Researcher: This site mixes aromatic side chains with acidic ones, so a binder has to cover greasy surface while accommodating the charges around it. The target is the phosphopantetheine attachment protein from Paenibacillus elgii, and the binder is a nanobody.

The target sequence is MLEERKDIRDSVLQILKEIISVDDAINRDDFLGEHGLDSIKAVSLIVSLEEHFDITFDDGELLFENFSSINNIQEMINKKFEDKSF

The starting nanobody is QVQLVETGGGLVQAGGSLRLSCVASGGTSSIAKVGWFRQAPGKERDFVAGILIRNGITYYQDSVKGRFTISRDNAKNTVYLQMNSLKPEDTAVYYCKAQIKSLRTGRIVDDVWGRGTLVTVSS

Predicted starting complex, target first:
């Protein structure tokens, strides 16, 4: 089984499939609200992302618009990897 | 306390390869992520690559994709950076950083840096 070369997008998509109705054809910029993501499901998404990626979103980052597309979600996660603060 | 030590830096010709090691000691079960950063002379420290310790998910700066590979050996508490096709622009001090999570809450609570290892790529 090939377990190691998972990128962030593939993991985000797998998490989204567990929460809303999306498939592999979804575009990175598509508005997830049109695919069933509402405020309640966004909480589930945030919890799953924090668990899966071992990240902690700051209170100021917990805005629905930050999680409204795969590209938005990926950007949020990228920032956690790129953080160079001491 | 988590401590990180980088090794494997040195002088290499353009097109060559080096493997850096980041060896962790102390409370290593609290390490959530390890990242490599680099600082060229006169520049800010910049992200290079990162890996999640739990599941092996990786992320790379665009300029190193396809040339650098980050990996881990959890039994040795070591994260590696394999650097291939090196360019003079890769010359920098390379640092590893560990993001530390609270084992009680699971939240990221601290960062630890290594002291750095110098990589010089000559043309």
């Amino acid at each position: 089984m090939l377990e190691e070369r998972k990128d962030i997008r593939d993991s985000v998509l797998q998490i989204l499939k567990e929460i809303i109705s999306v498939d592999d054809a979804i575009n990175r910029d598509d508005f997830l609200g049109e695919h069933g993501l509402d405020s309640i499901k966004a909480v589930s998404l945030i919890v799953s992302l924090e668990e899966h990626f071992d990240i902690t979103f700051d209170d100021g980052e917990l805005l629905f618009e930050n999680f409204s597309s795969i590209n938005n979600i990926q950007e949020m996660i990228n920032k956690k990897f790129e953080d160079k603060s001491f | 306390q988590v401590q990180l030590v980088e090794t494997g830096g040195g002088l290499v010709q353009a097109g060559g390869s080096l493997r850096l090691s980041c060896v962790a000691s102390g409370g290593t079960s609290s390490i959530a992520k390890v990242g490599w950063f680099r600082q060229a002379p006169g520049k800010e420290r910049d992200f290079v690559a990162g890996i999640l310790i739990r599941n092996g998910i990786t992320y790379y700066q665009d300029s190193v994709k396809g040339r650098f590979t980050i990996s881990r050996d959890n039994a040795k508490n070591t994260v590696y950076l394999q650097m291939n096709s090196l360019k003079p622009e890769d010359t920098a001090v390379y640092y590893c950083k560990a993001q530390i999570k609270s084992l009680r809450t699971g939240r990221i609570v601290d960062d630890v840096w290594g002291r750095g290892t110098l990589v010089t790529v000559s043309s």

Modeller: Structures and outcomes alike are computed, with no lab measurement behind them. Numbering is sequential along each chain, rather than by an antibody scheme.

Researcher: The first candidate is Ala32Tyr, in CDR1, where the alanine rests against target Asp54. Is it predicted to outperform the starting design?

Modeller: No, it underperforms badly, and no reliable bound arrangement emerges. The likely reason is that a tyrosine ring needs much more room than alanine's methyl group.

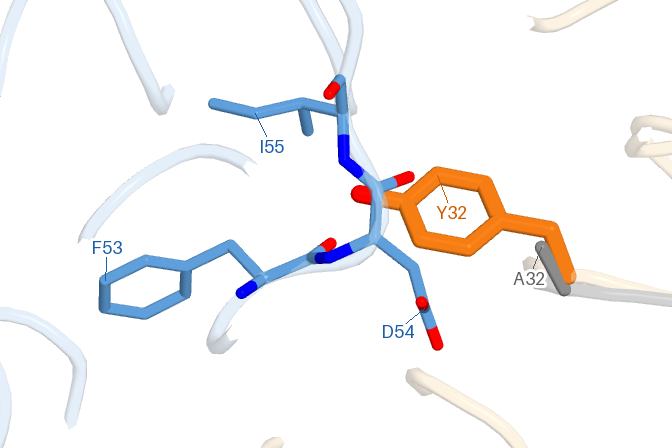
Binder Ala32Tyr is laid onto the earlier pose beside target Phe53, Asp54 and Ile55, with the old side chain gray, the new one orange and target residues blue. Here and below, any dashes link polar atoms that lie close in one sampled model; some don't hold up in repeat predictions, and the text doesn't count them.

Researcher: In CDR2, Tyr59 lies against target Ile8, Asn78, Phe81 and Glu82, hydrogen bonding to Asn78 and Glu82. With Tyr59His, is binding tightened or loosened?

Modeller: Tightened, by the look of the prediction, so this becomes the working design. Histidine keeps the packing and the bond to Glu82, but drops the bond to Asn78. The smaller polar ring may fit more comfortably, though the contacts alone don't explain the gain.

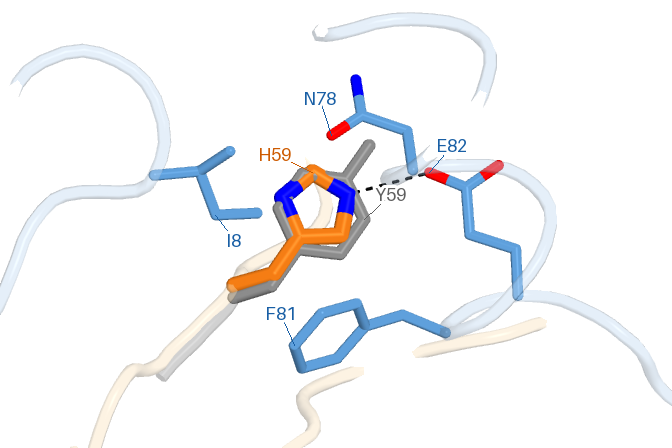
Binder Tyr59His is shown with target Ile8, Asn78, Phe81 and Glu82.

Researcher: Ile108, in CDR3, hydrogen bonds through its backbone to target Thr56. Could Ile108Trp cost the binder some grip?

Modeller: Yes, the predicted grip loosens, and isoleucine stays. Tryptophan finds no lasting contact. Binder Lys33 also loses its bonds to the target backbone at Phe53 and Asp54, as does binder Gln99 at target Lys80. The bulky ring probably shifts how the loops sit.

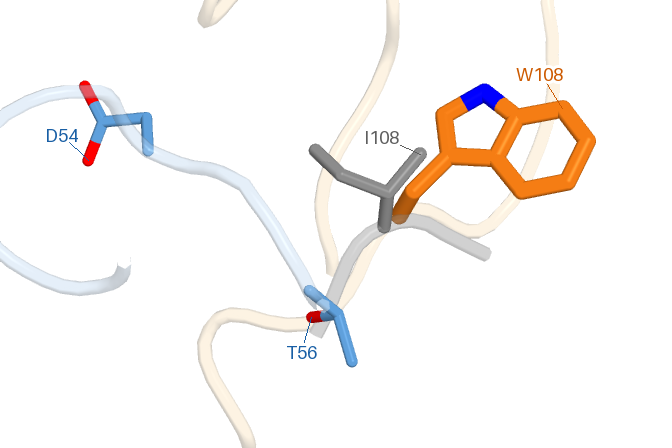
Binder Ile108Trp is shown with target Asp54 and Thr56.

Researcher: Leu52, in CDR2, sits against target Phe53 and Phe81. Does Leu52Val favour or disfavour binding?

Modeller: It favours predicted binding and joins His59 in the working design. Valine touches the same rings, and binder Ile108 now packs against target Ile55. A shorter hydrophobic side chain may let the surfaces settle closer.

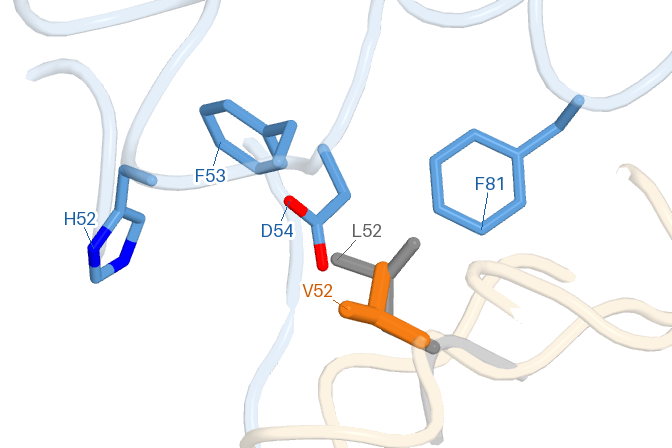
Binder Leu52Val is shown with target His52, Phe53, Asp54 and Phe81.

Researcher: So Ile108 now contacts target Ile55 and Thr56, with its backbone bond to Thr56. How does Ile108Phe change binding?

Modeller: It erodes predicted binding and is dropped. Phenylalanine only grazes Thr56. Binder Lys101 gains packing against target Asp54, but binder Arg54 loses its salt bridge to that aspartate, and binder Arg45 and Trp113 lose contact with target Phe86. As with tryptophan, an aromatic ring seems a poorer fit than a branched aliphatic chain.

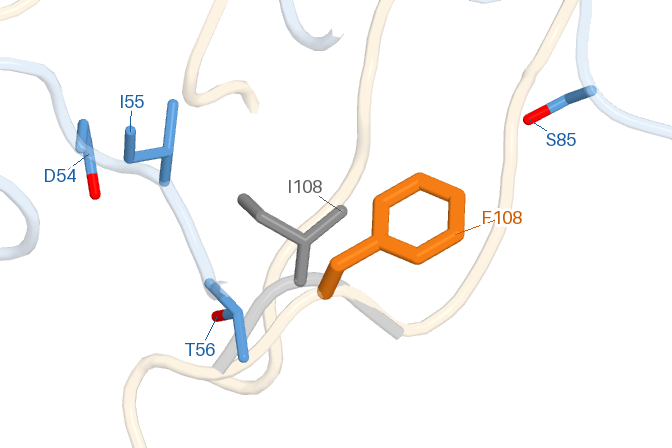
Binder Ile108Phe is shown with target Asp54, Ile55, Thr56 and Ser85.

Researcher: Lys97, in CDR3, hydrogen bonds to the backbone of target Asp83. Does Lys97Glu outperform the working design?

Modeller: No, its predicted binding is far poorer. Glutamate holds no stable contact, and binder Asp46 loses its salt bridge to target Lys84. Binder Arg45 trades packing on target Phe86 for Lys84. Binder Asp111 no longer sits near the like charge of Asp83, but that relief evidently falls short. The mutation probably hurts by replacing a hydrogen bond donor with a negative charge near an acidic stretch.

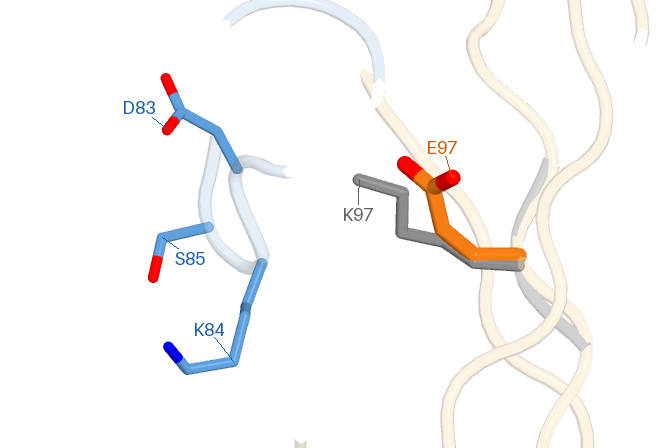
Binder Lys97Glu is shown with target Asp83, Lys84 and Ser85.

Researcher: Gly50, in CDR2, just brushes target Phe81. Does Gly50Asp tighten or loosen binding?

Modeller: It loosens it sharply in the prediction, leaving no trustworthy pose. Glycine may be leaving space for the target's ring, whereas aspartate adds bulk and a charge that is costly to bury.

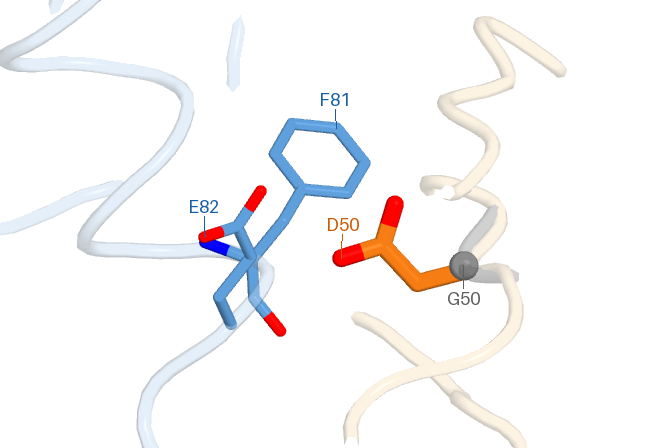
Binder Gly50Asp is laid onto the earlier pose beside target Phe81 and Glu82.

Researcher: Binder Arg54, in CDR2, bonds to the backbone of target Glu51 and His52 and forms a salt bridge with target Asp54. Could Arg54Lys weaken the grip?

Modeller: No, the predicted grip tightens, and the working design takes it on. Lysine keeps the Glu51 backbone bond and the Asp54 bridge, packs against Asp54 and adds a bridge to Glu51. The His52 bond goes, as does binder Arg45's contact with target Phe86. Lysine's compact charged tip seems better placed between the carboxylates.

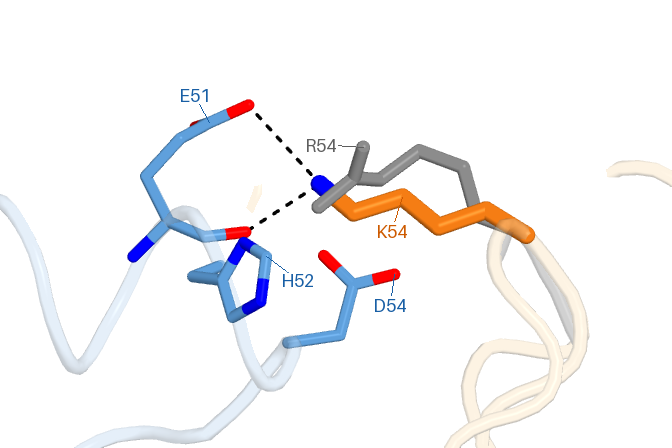
Binder Arg54Lys is shown with target Glu51, His52 and Asp54.

Researcher: Binder Val52 nestles against target Phe53 and Phe81. What about Val52Glu: favourable or unfavourable?

Modeller: It strongly disfavours predicted binding, and the complex has no dependable pose. Leucine and valine both offer these rings a nonpolar surface, while glutamate would presumably have to shed water with no positive partner to compensate.

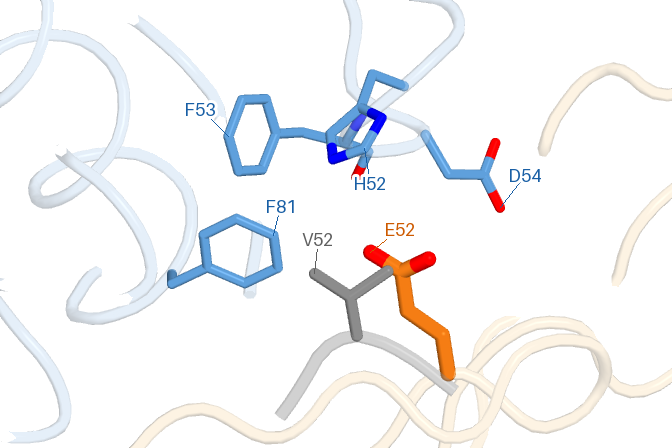
Binder Val52Glu is shown with target His52, Phe53, Asp54 and Phe81.

Researcher: Ile51, in CDR2, makes only glancing contact with target Phe81. What does Ile51Val do to binding?

Modeller: It leaves predicted binding about as is, so the working design keeps isoleucine. Valine's contact with Phe81 is just as faint, suggesting that the extra carbon contributes little to the interface.

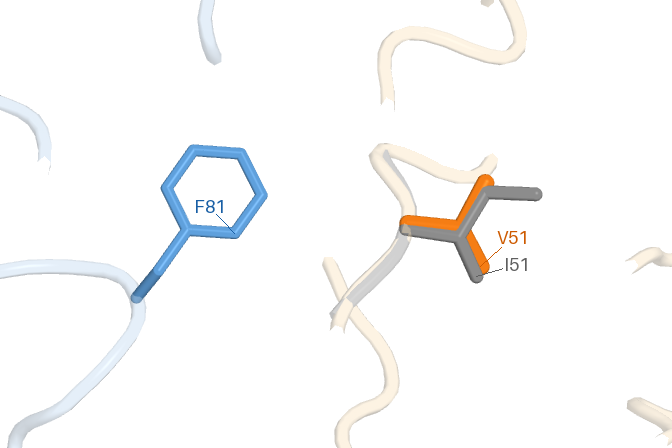
Binder Ile51Val is shown with target Phe81.

Researcher: Back to binder Gly50, at the edge of target Phe81. Does Gly50Glu outperform the working design?

Modeller: No, it is predicted to do far worse, without a credible bound pose. A longer acid fares like aspartate. Crowding and buried charge are both plausible causes, and these mutations can't separate them.

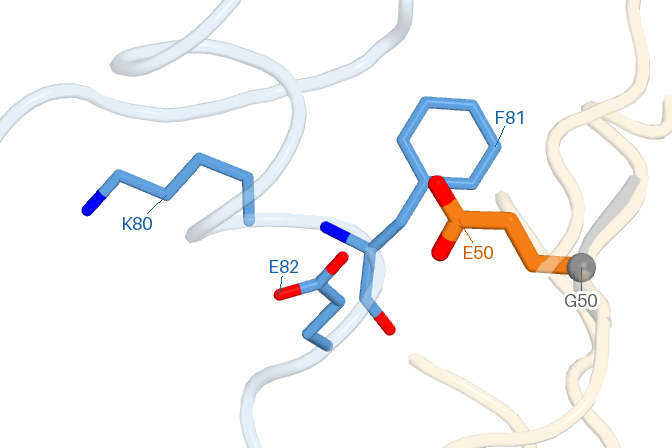
Binder Gly50Glu is laid onto the earlier pose beside target Lys80, Phe81 and Glu82.

Researcher: Arg107, in CDR3, leans on target Thr56. With Arg107Gly, is binding tighter or looser?

Modeller: Much looser, as modelled, so arginine stays. Glycine hardly reaches Thr56, binder Ile108 stops packing against target Asp54 and Ile55, and binder Lys54 loses its bridge to Asp54. Removing the side chain and making the backbone more flexible may unsettle the loop and its neighbours.

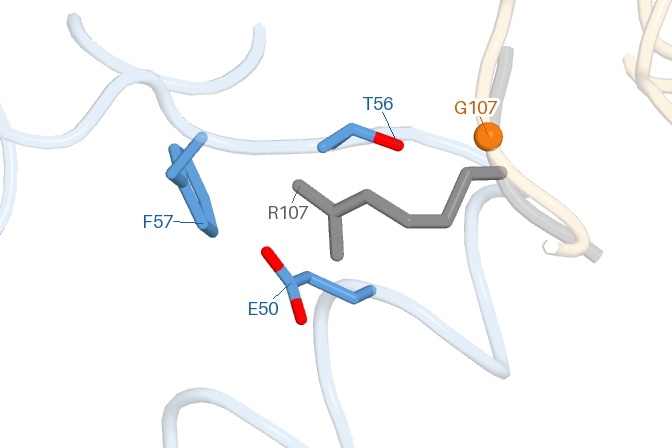
Binder Arg107Gly is shown with target Glu50, Thr56 and Phe57.

Researcher: Binder Lys54 bridges target Glu51 and Asp54, bonds to the Glu51 backbone and packs against Asp54. Could Lys54Ser cost some grip?

Modeller: Yes, the predicted grip loosens greatly. Serine manages only a hydrogen bond to Asp54. Arginine and lysine both supply reach and positive charge, which this acidic patch appears to need.

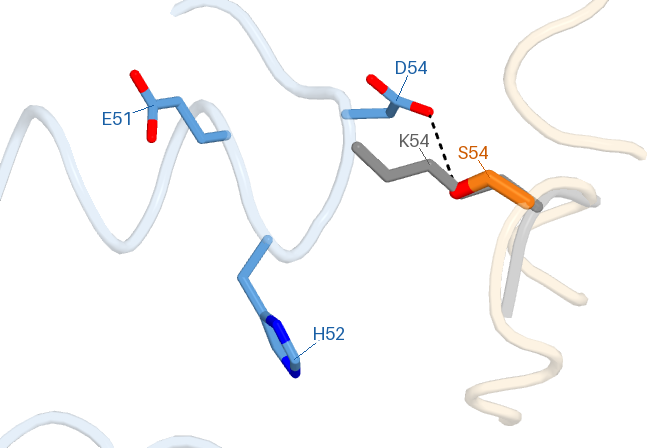
Binder Lys54Ser is shown with target Glu51, His52 and Asp54.

Researcher: Binder Ile57, in CDR2, covers target Ile8, His52 and Phe53. Does Ile57Asp favour or disfavour binding?

Modeller: It heavily disfavours predicted binding, and no convincing pose remains. Aspartate probably removes the hydrophobic cover from this patch and puts a water-seeking charge in its place.

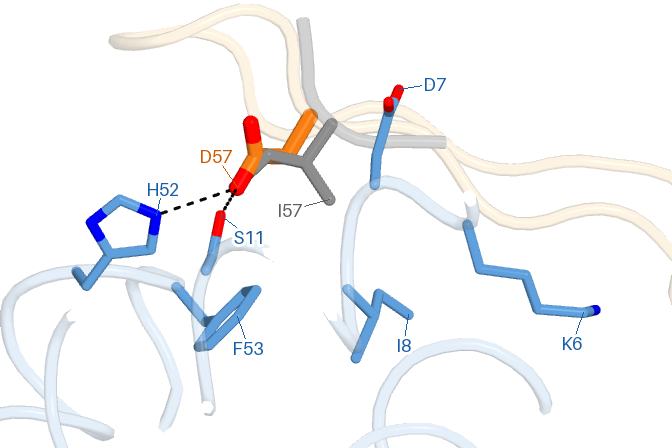
Binder Ile57Asp is shown with target Lys6, Asp7, Ile8, Ser11, His52 and Phe53.

Researcher: Binder Ile51 still only skims target Phe81. How does Ile51Pro change binding?

Modeller: It severely erodes predicted binding, with the pose left uncertain. So faint a contact can't explain that. Since valine is tolerated, the likely cause is structural: proline lacks a backbone NH and could distort the strand leading into CDR2.

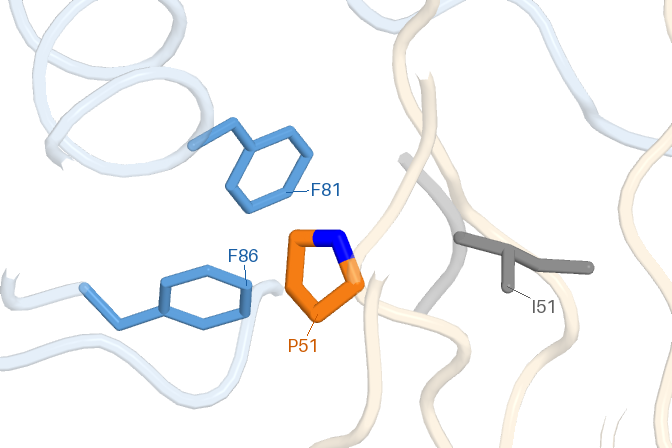
Binder Ile51Pro is laid onto the earlier pose beside target Phe81 and Phe86.

Researcher: Asn55, in CDR2, hydrogen bonds to the backbone of target His52. Does Asn55Asp outperform the working design?

Modeller: No, it falls far short in the prediction. Aspartate barely meets target Lys6 and His52, and binder Lys54 loses its bridge to target Glu51. The shapes are similar, so the likely issue is chemistry: asparagine's amide can donate a hydrogen bond to a backbone carbonyl, while a carboxylate cannot, and it adds negative charge near the target's acids.

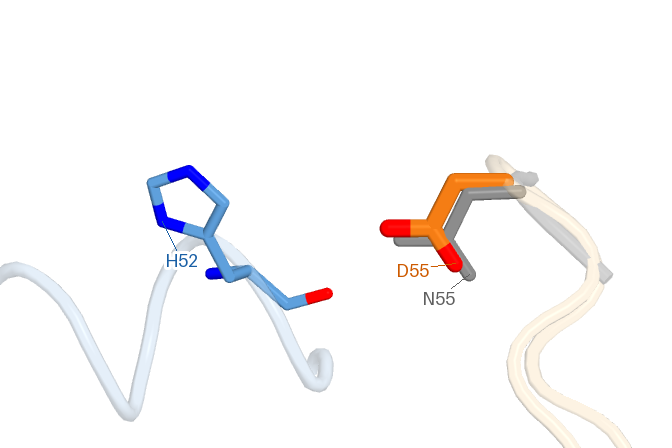
Binder Asn55Asp is shown with target His52.

Researcher: Which design comes out best overall?

Modeller: The one carrying Tyr59His, Leu52Val and Arg54Lys. Its predicted binding is far better than the starting design's, though confidence in the interface is only moderate.

Its sequence is QVQLVETGGGLVQAGGSLRLSCVASGGTSSIAKVGWFRQAPGKERDFVAGIVIKNGITHYQDSVKGRFTISRDNAKNTVYLQMNSLKPEDTAVYYCKAQIKSLRTGRIVDDVWGRGTLVTVSS

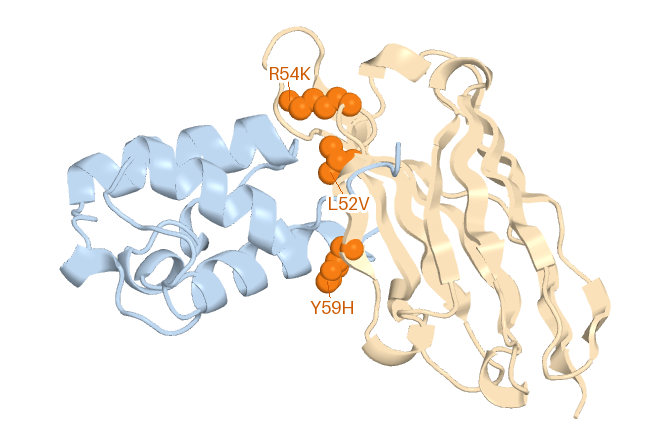
The final complex has the target in pale blue, the binder in pale orange and the side chains that differ from the start as orange spheres.

Researcher: What does this target want from a binder?

Modeller: The predictions favour compact hydrophobic side chains over the target's nonpolar patch: binder Val52 against Phe53 and Phe81, and binder Ile57 against Ile8, His52 and Phe53. Beside them, a modest polar ring, binder His59, suits target Phe81 and Glu82.

Around that core, they favour positive charges and hydrogen bond donors. Binder Lys54 pairs with target Glu51 and Asp54, while binder Asn55 and Lys97 bond to the target backbone. Binder Arg107 and Ile108 hold CDR3 against target Thr56. Binder Lys33, Gln99 and Lys101 add polar contacts, and the framework meets the target from Phe81 to Phe86, though no candidate tests those residues directly.

On the binder, the predictions argue against acids at 50, 52, 55, 57 and 97, large aromatic rings at 32 and 108, proline at 51, and cutting back the long basic side chains at 54 and 107. They favour a close, uncrowded fit over the target's rings, with positive charge placed where it can reach the target's acids.